# Designing a minibinder for an Enterococcus ArsC/Spx/MgsR family protein

The target is an ArsC/Spx/MgsR family protein from an unclassified Enterococcus.

Target sequence: MLTVYSSQNCTSSIKTKRWLEKNNVDFIEKSIAPQSMKSKDIKLLLRMIEDGPSELLNIYYKNIYCEFINHLNINELKFFLNDKPYVIQTPILVDEFRIVTGYNEFELLRFLPKRIERFDLASI

Starting binder: MTKKERQLKIARDALKDEKELLKRLYKNYDDEDEELNMLIYLSERFKKYAKRLIREIKKEIKEEAENN

Modelled complex:
């Protein structure tokens, strides 16, 4: 099941949700706001990223926080992101197979359901 | 404004905000509040880190100006 982490007044989050709705992609929405992230959210995101928590940072804050955030343990990271949710690049799209941050139409195609190949019932 | 000058401004603003946060956290200090103590600990670590980062960025800006 696709989960979309979004923030208020984020143009990329709005565009992403509109795209998903237009393409009939089901998703669960979770807000990124002060104190909104639970330990299970942090664990899920860390499992899906490759190069550490700095992948979650938006470009404005990445160079400032990268070294600091990449050396936090899971509990410390939870406190940091809940205190500073504005540093996070939204939206974050995550399912069982992949994570995508920001609005990216090419990456969004990966969330479309595969076409079910029709049985050859017409041949019957 | 150069990329390093923008980074310096962002780092200074982040340090200022953290100092203001620490002031509020210490005003409500309770050594039995484990969540408050964790937040203070992280904020003190970040303050120290931000001060170091600011010094490094300033040094880099000065060195670039001297080489040009």
């Amino acid at each position: 099941m696709l989960t979309v982490y979004s923030s208020q007044n984020c143009t990329s989050s709005i565009k992403t949700k509109r795209w998903l709705e237009k393409n009939n992609v089901d998703f669960i929405e979770k807000s990124i706001a002060p104190q909104s992230m639970k330990s299970k959210d942090i664990k899920l995101l860390l499992r899906m990223i490759e190069d550490g928590p700095s992948e979650l940072l938006n470009i404005y804050y990445k160079n400032i926080y990268c070294e600091f955030i990449n050396h936090l343990n899971i509990n410390e990271l939870k406190f940091f992101l809940n205190d500073k949710p504005y540093v996070i690049q939204t939206p974050i799209l995550v399912d069982e197979f992949r994570i995508v941050t920001g609005y990216n139409e090419f990456e969004l195609l990966r969330f479309l359901p595969k076409r079910i190949e029709r049985f050859d019932l017409a041949s019957i | 404004m150069t990329k390093k000058e923008r980074q310096l401004k962002i780092a200074r603003d982040a340090l200022k905000d953290e100092k203001e946060l620490l002031k509020r956290l210490y005003k409500n200090y309770d050594d039995e509040d484990e969540e408050l103590n964790m937040l203070i600990y992280l904020s003190e670590r970040f303050k120290k880190y931000a001060k170091r980062l600011i010094r490094e960025i300033k040094k880099e800006i000065k060195e670039e100006a001297e080489n040009n």

Nothing here is measured in a lab: every structure and every effect on binding is a computed prediction.

## Mutant 1

Is the binder mutation E18→G beneficial, detrimental or neutral?

It is predicted to be detrimental, so the starting design remains the baseline, the best design so far. E18, on the binder's first helix, forms a salt bridge with target K84 while lying near the like-charged target D83. Glycine makes no steady contact, and its flexibility may also loosen the helix.

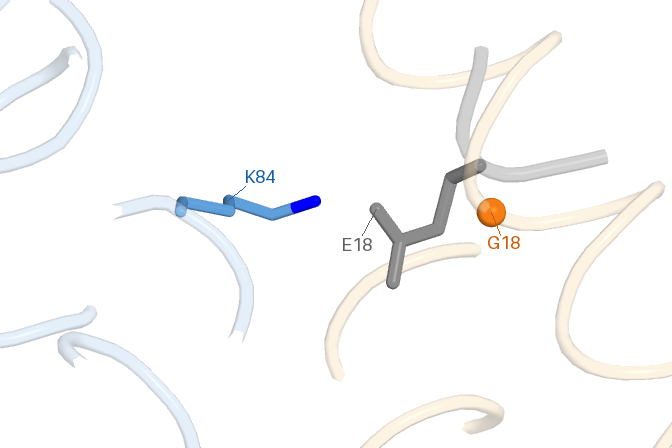
E18→G beside target K84, with the old side chain in gray, the new in orange and the target in blue. Only one of the repeated predictions is pictured each time, with dashes for its possible hydrogen bonds; some don't hold up in repeat predictions, and the text doesn't count them.

## Mutant 2

Is E18→R likely to harm binding?

Yes, the predicted harm is large. Arginine pairs with target D83 but puts a positive charge beside target K84, which gains binder D17 as a partner. Both substitutions at position 18 give up its bridge to K84, suggesting that this pairing matters.

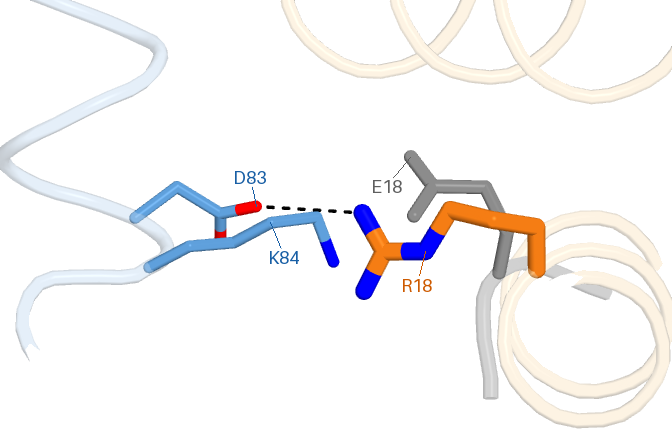
E18→R with target D83 and K84.

## Mutant 3

Would L21→E + L39→E make a stronger or weaker binder?

Much weaker, by prediction. Binder L21 only grazes target D83, and its replacement finds no steady partner. On the second helix, L39 rests against that same aspartate; glutamate there touches target F79 but brings two negative charges together. Repulsion is plausible, though neither mutation is tested alone.

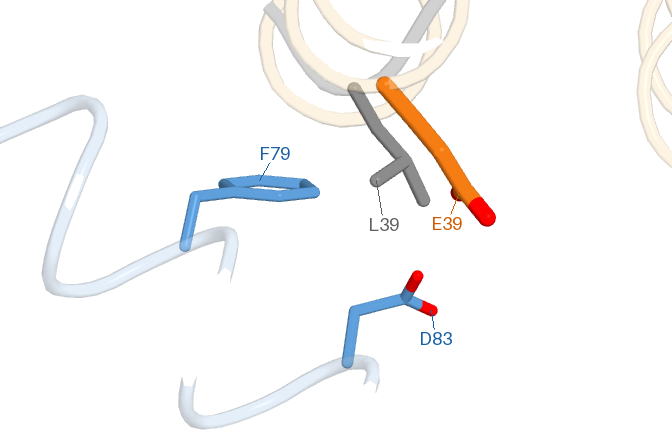
L39→E with target F79 and D83.

## Mutant 4

Does I10→V + D17→E raise, lower or preserve binding?

It preserves predicted binding, and the baseline stays. I10, on the first helix, nestles against target Y60, Y61 and I64. The shorter valine loses Y61 but remains hydrophobic, which may suffice. Binder E17 merely brushes target Y86.

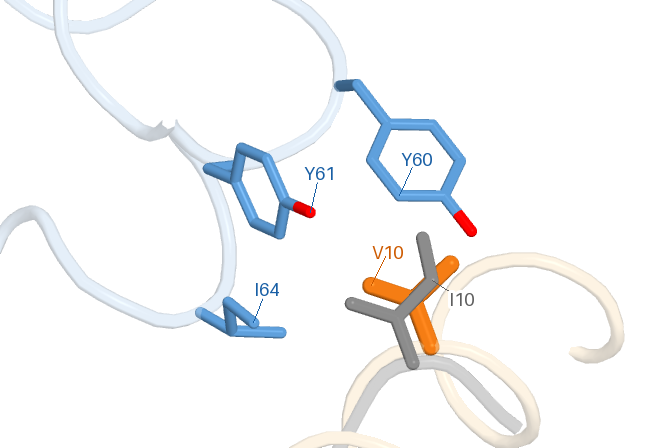
I10→V with target Y60, Y61 and I64.

## Mutant 5

If we introduce R6→Q + E35→D, does binding go down?

No, it is predicted to go up, and this mutant becomes the baseline. Neither residue at binder position 6 steadily contacts the target, and both acids at position 35, on the second helix, lie against target F79. The contacts do not explain the gain.

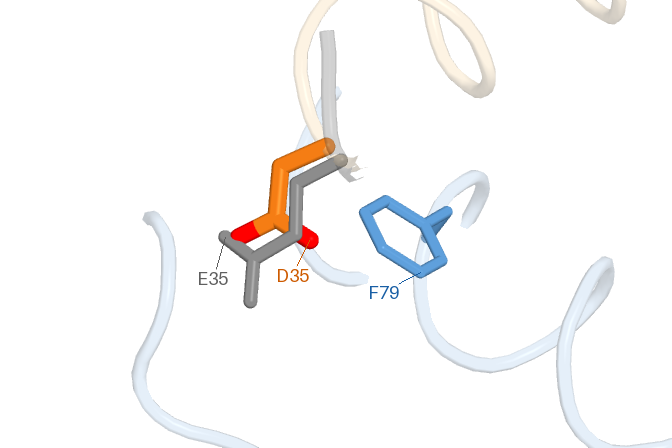
E35→D beside target F79.

## Mutant 6

Consider I10→E + E18→I. Does it raise, lower or preserve binding?

It lowers predicted binding sharply, and the binder can no longer be placed reliably on the target. One mutation puts a charge where isoleucine met target Y60 and I64; the other removes the acid that paired with target K84. Either could be responsible.

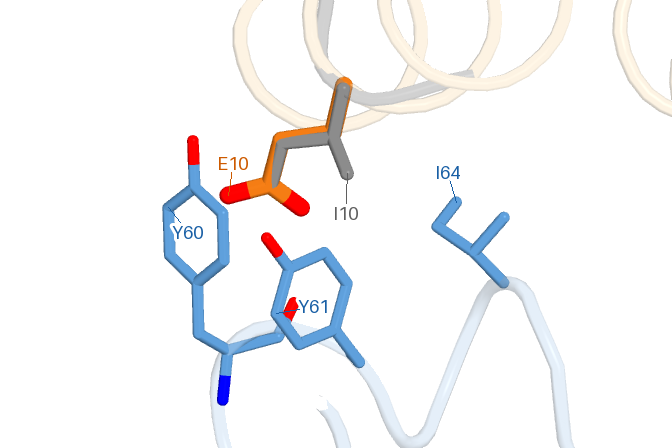
I10→E laid onto the baseline's pose, with target Y60, Y61 and I64.

## Mutant 7

Which word fits A14→F + D35→E: beneficial, detrimental or neutral?

Strongly detrimental in the prediction, with no trustworthy bound arrangement. A14, on the first helix, just reaches target Y65, and a phenyl ring may be too large there. Position 35 only returns to its starting residue, so suspicion falls mainly on A14→F, though it is not isolated.

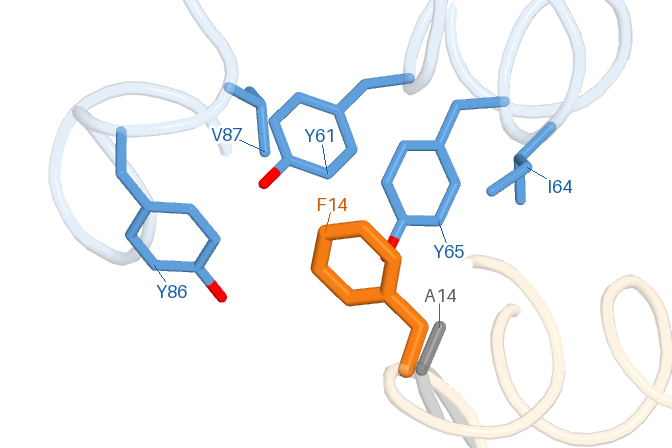
A14→F among target Y61, I64, Y65, Y86 and V87.

## Mutant 8

Is A11→V + D35→L likely to be harmful?

Yes, it is predicted to be very harmful. In the baseline, binder A11 skims target I64 and binder D35 leans on target F79. The mutations add bulk at one site and remove a charge at the other, but the modelled complex is too uncertain to show which matters.

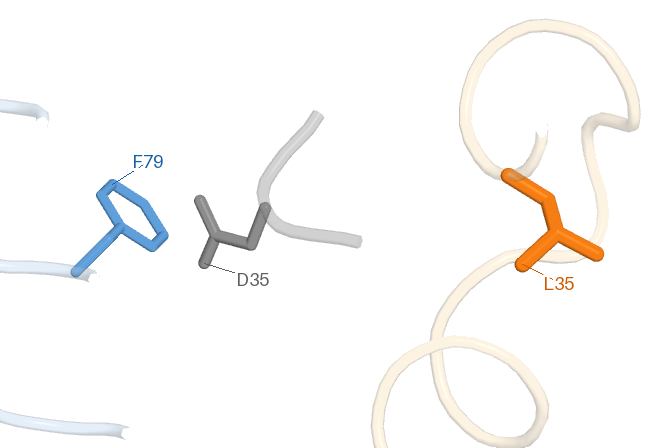
D35→L overlaid on the baseline's pose, beside target F79.

## Mutant 9

With Q7→D, would you expect a stronger or weaker binder?

The prediction is stronger, and the mutation joins the baseline. Q7, early in the first helix, simply rests against target N63. Aspartate adds a hydrogen bond to it and also touches target I64. Its short carboxylate seems well placed to accept that bond, although binder L39 loses contact with target D83.

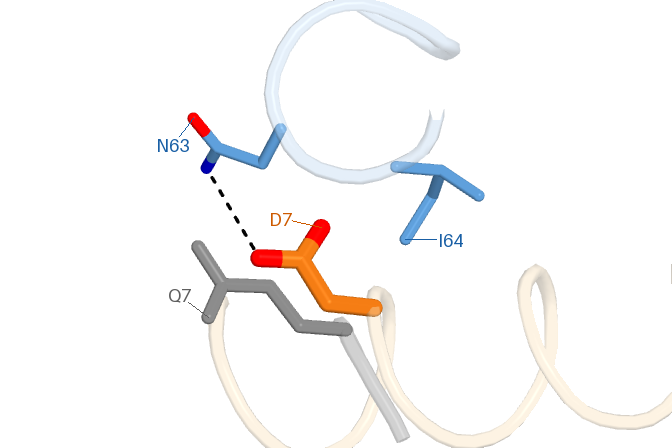
Q7→D with target N63 and I64.

## Mutant 10

Will A11→Y + R45→A raise, lower or preserve binding?

It lowers predicted binding. On the second helix, alanine keeps R45's contact with target F68 but cannot replace its salt bridge to target E76. Meanwhile binder Y11 settles against target N63 and I64, and binder D7 loses its packing on both. The missing bridge, crowding by tyrosine, or both could account for the loss.

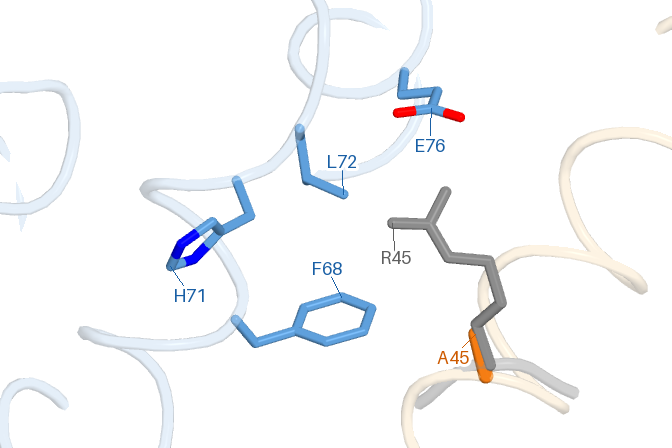
R45→A with target F68, H71, L72 and E76.

## Mutant 11

So if we make A11→V + A14→V, does binding drop?

No, it is expected to hold steady, and the baseline keeps its alanines. The valines sit more fully against target I64 and Y65, respectively, without evident benefit. Tolerance of V11 here hints that D35→L was the trouble in mutant 8.

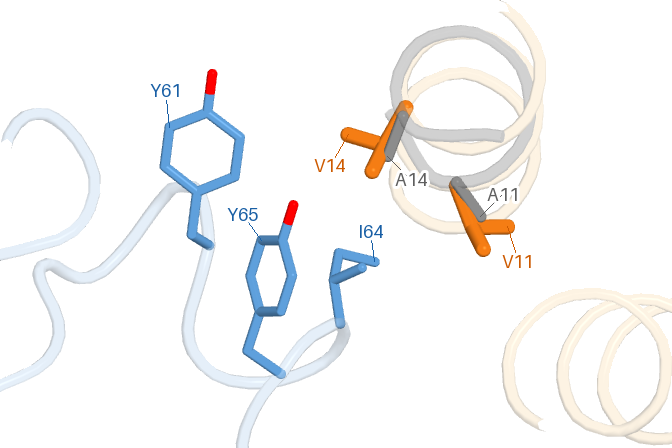
A11→V + A14→V with target Y61, I64 and Y65.

## Mutant 12

Take K3→E + Y49→H. Does binding rise, fall or hold?

It holds in the prediction, and neither mutation is kept. Binder E3 gains a hydrogen bond to target N63. On the second helix, histidine loses Y49's contact with target E67 but retains the hydrogen bond to target I64's backbone and the packing against target F68. Either polar ring can apparently fill this role.

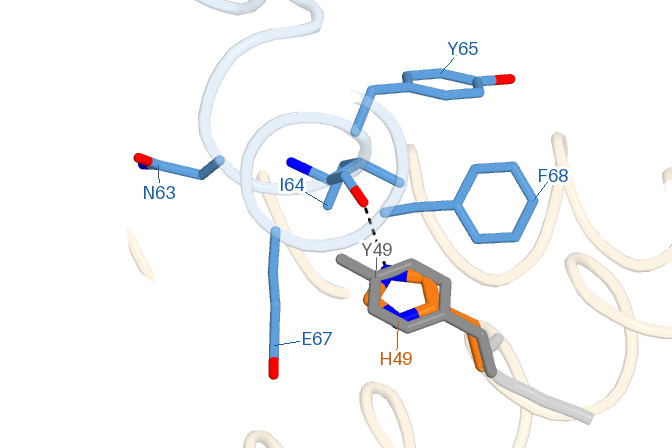
Y49→H with target N63, I64, Y65, E67 and F68.

## Mutant 13

Would you call K3→H + L42→F beneficial, detrimental or neutral?

Detrimental, by a wide predicted margin. L42, on the second helix, touches target E76, and phenylalanine also reaches target F68, L72 and F80. Yet binder H3 has no steady partner, binder D7 loses target N63, and binder D35 leaves target F79. The larger ring may shift the binder, gaining local contacts at the expense of distant ones, but K3→H could contribute.

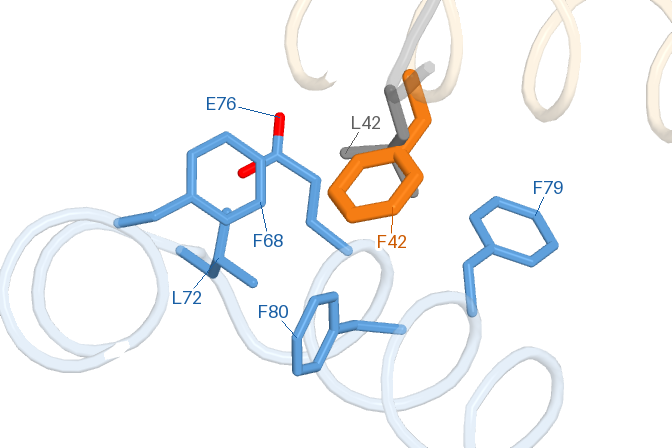
L42→F among target F68, L72, E76, F79 and F80.

## Mutant 14

Is N68→Q likely to hurt binding?

No, it is predicted to be neutral, and the baseline is unchanged. This is the binder's last residue, in a loop, where neither amide side chain makes lasting contact with the target.

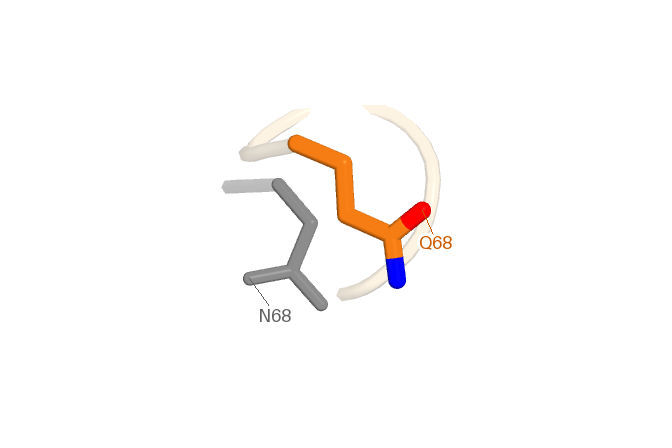
N68→Q, with no target residue near enough to draw.

## Mutant 15

Would K3→R give a stronger or weaker binder?

Neither; predicted binding is comparable, so K3 stays. At the start of the first helix, lysine only flicks past target I59, Y60 and N63. Arginine donates a hydrogen bond to the backbone of I59, but a bond from so flexible a side chain may be worth little.

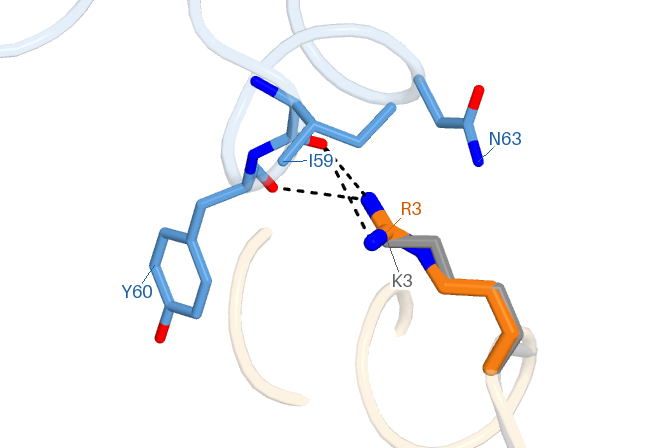
K3→R with target I59, Y60 and N63.

## Mutant 16

Does L39→R + Y49→H strengthen, weaken or preserve binding?

It strengthens predicted binding, and both mutations enter the baseline. Arginine keeps leucine's contact with target F79 and adds a salt bridge to target D83, the opposite of glutamate's like-charge encounter in mutant 3. Binder H49 again holds target F68 and the backbone of target I64, while binder L42 and F46 gain target F79 and F80, respectively. Since Y49→H made little difference alongside K3→E, arginine is the likelier contributor, though it is never tested alone.

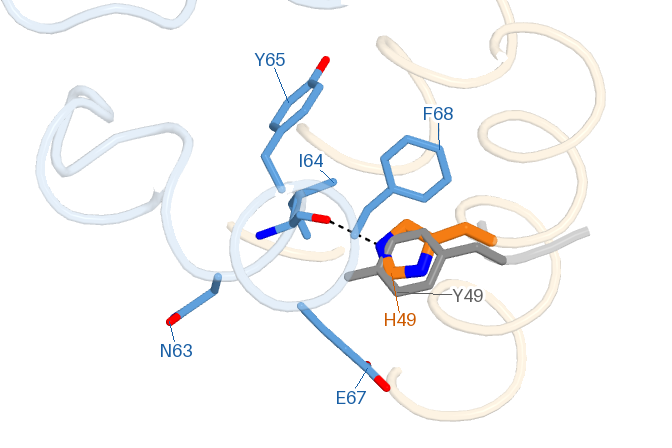
Y49→H beside target N63, I64, Y65, E67 and F68.

## Mutant 17

Consider K3→R + Q6→E. Is binding raised, lowered or preserved?

It is predicted to be preserved, and the baseline stands. Binder R3 now hydrogen-bonds to the backbone of target Y60. Binder Q6 lies against that tyrosine in this baseline, and the similarly shaped glutamate does the same.

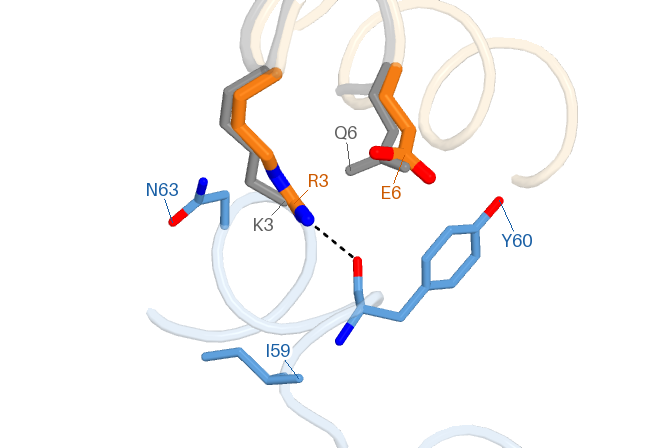
K3→R + Q6→E with target I59, Y60 and N63.

## Mutant 18

If we introduce Q6→K, does binding fall?

No, computed binding stays about level, and Q6 is retained. Lysine gives up the contact with target Y60, which suggests that this contact contributes little.

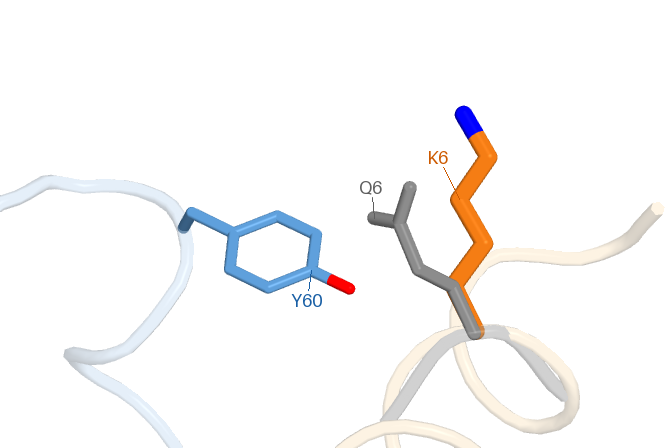
Q6→K beside target Y60.

## Mutant 19

Is R39→F + R45→F best described as beneficial, detrimental or neutral?

It is predicted to be severely detrimental, leaving the binder's placement uncertain. Phenylalanines might seem suited to target F79 and F68, but the arginines both touch those rings and form salt bridges with target D83 and E76. Losing the two charges is a likely cause.

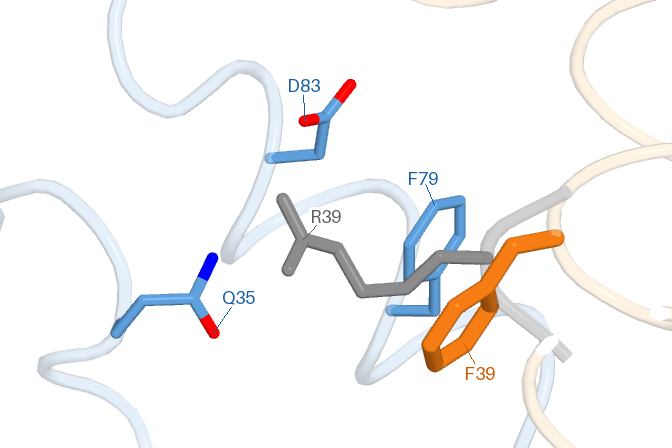
R39→F with target Q35, F79 and D83.

## The final design

The best design is mutant 16, which carries R6→Q + Q7→D + E35→D + L39→R + Y49→H. It is predicted to bind far better than the start, with a confidently modelled interface.

Final binder: MTKKEQDLKIARDALKDEKELLKRLYKNYDDEDEDLNMRIYLSERFKKHAKRLIREIKKEIKEEAENN

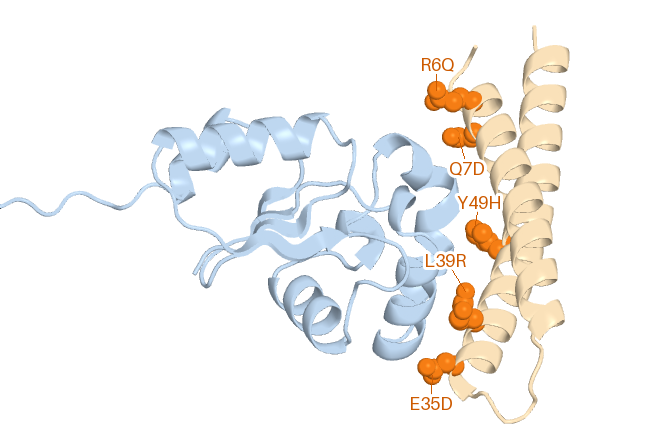
The final complex, with the target in pale blue, the binder in pale orange and side chains that differ from the start as orange spheres.

## What this target wants from a binder

The predictions favor two helices that cover the target's aromatic and aliphatic side chains while pairing with nearby charges. On the binder's first helix, they favor aspartate at 7 for target N63, a branched hydrophobic residue at 10 for target Y60 and I64, and glutamate at 18 for target K84. Alanine or valine fits at binder positions 11 and 14, while 3, 6 and 68 accept some variety.

On the second helix, they favor arginines at 39 and 45, each meeting a target ring and a target acid: F79 and D83 for the first, F68 and E76 for the second. Tyrosine or histidine at 49 can bond to the backbone of target I64, and the best design has aspartate at 35 and leucine at 42. Binder M38, F46 and L53 add hydrophobic contact and R52 pairs with target E67, although none of these four is varied.

The predictions argue most directly against replacing binder E18 with glycine or arginine. With less certainty, because the mutations come in pairs, they also disfavor acids at 10 or 39, leucine at 35, large rings at 11, 14 or 42, and removing the positive charges at 39 and 45.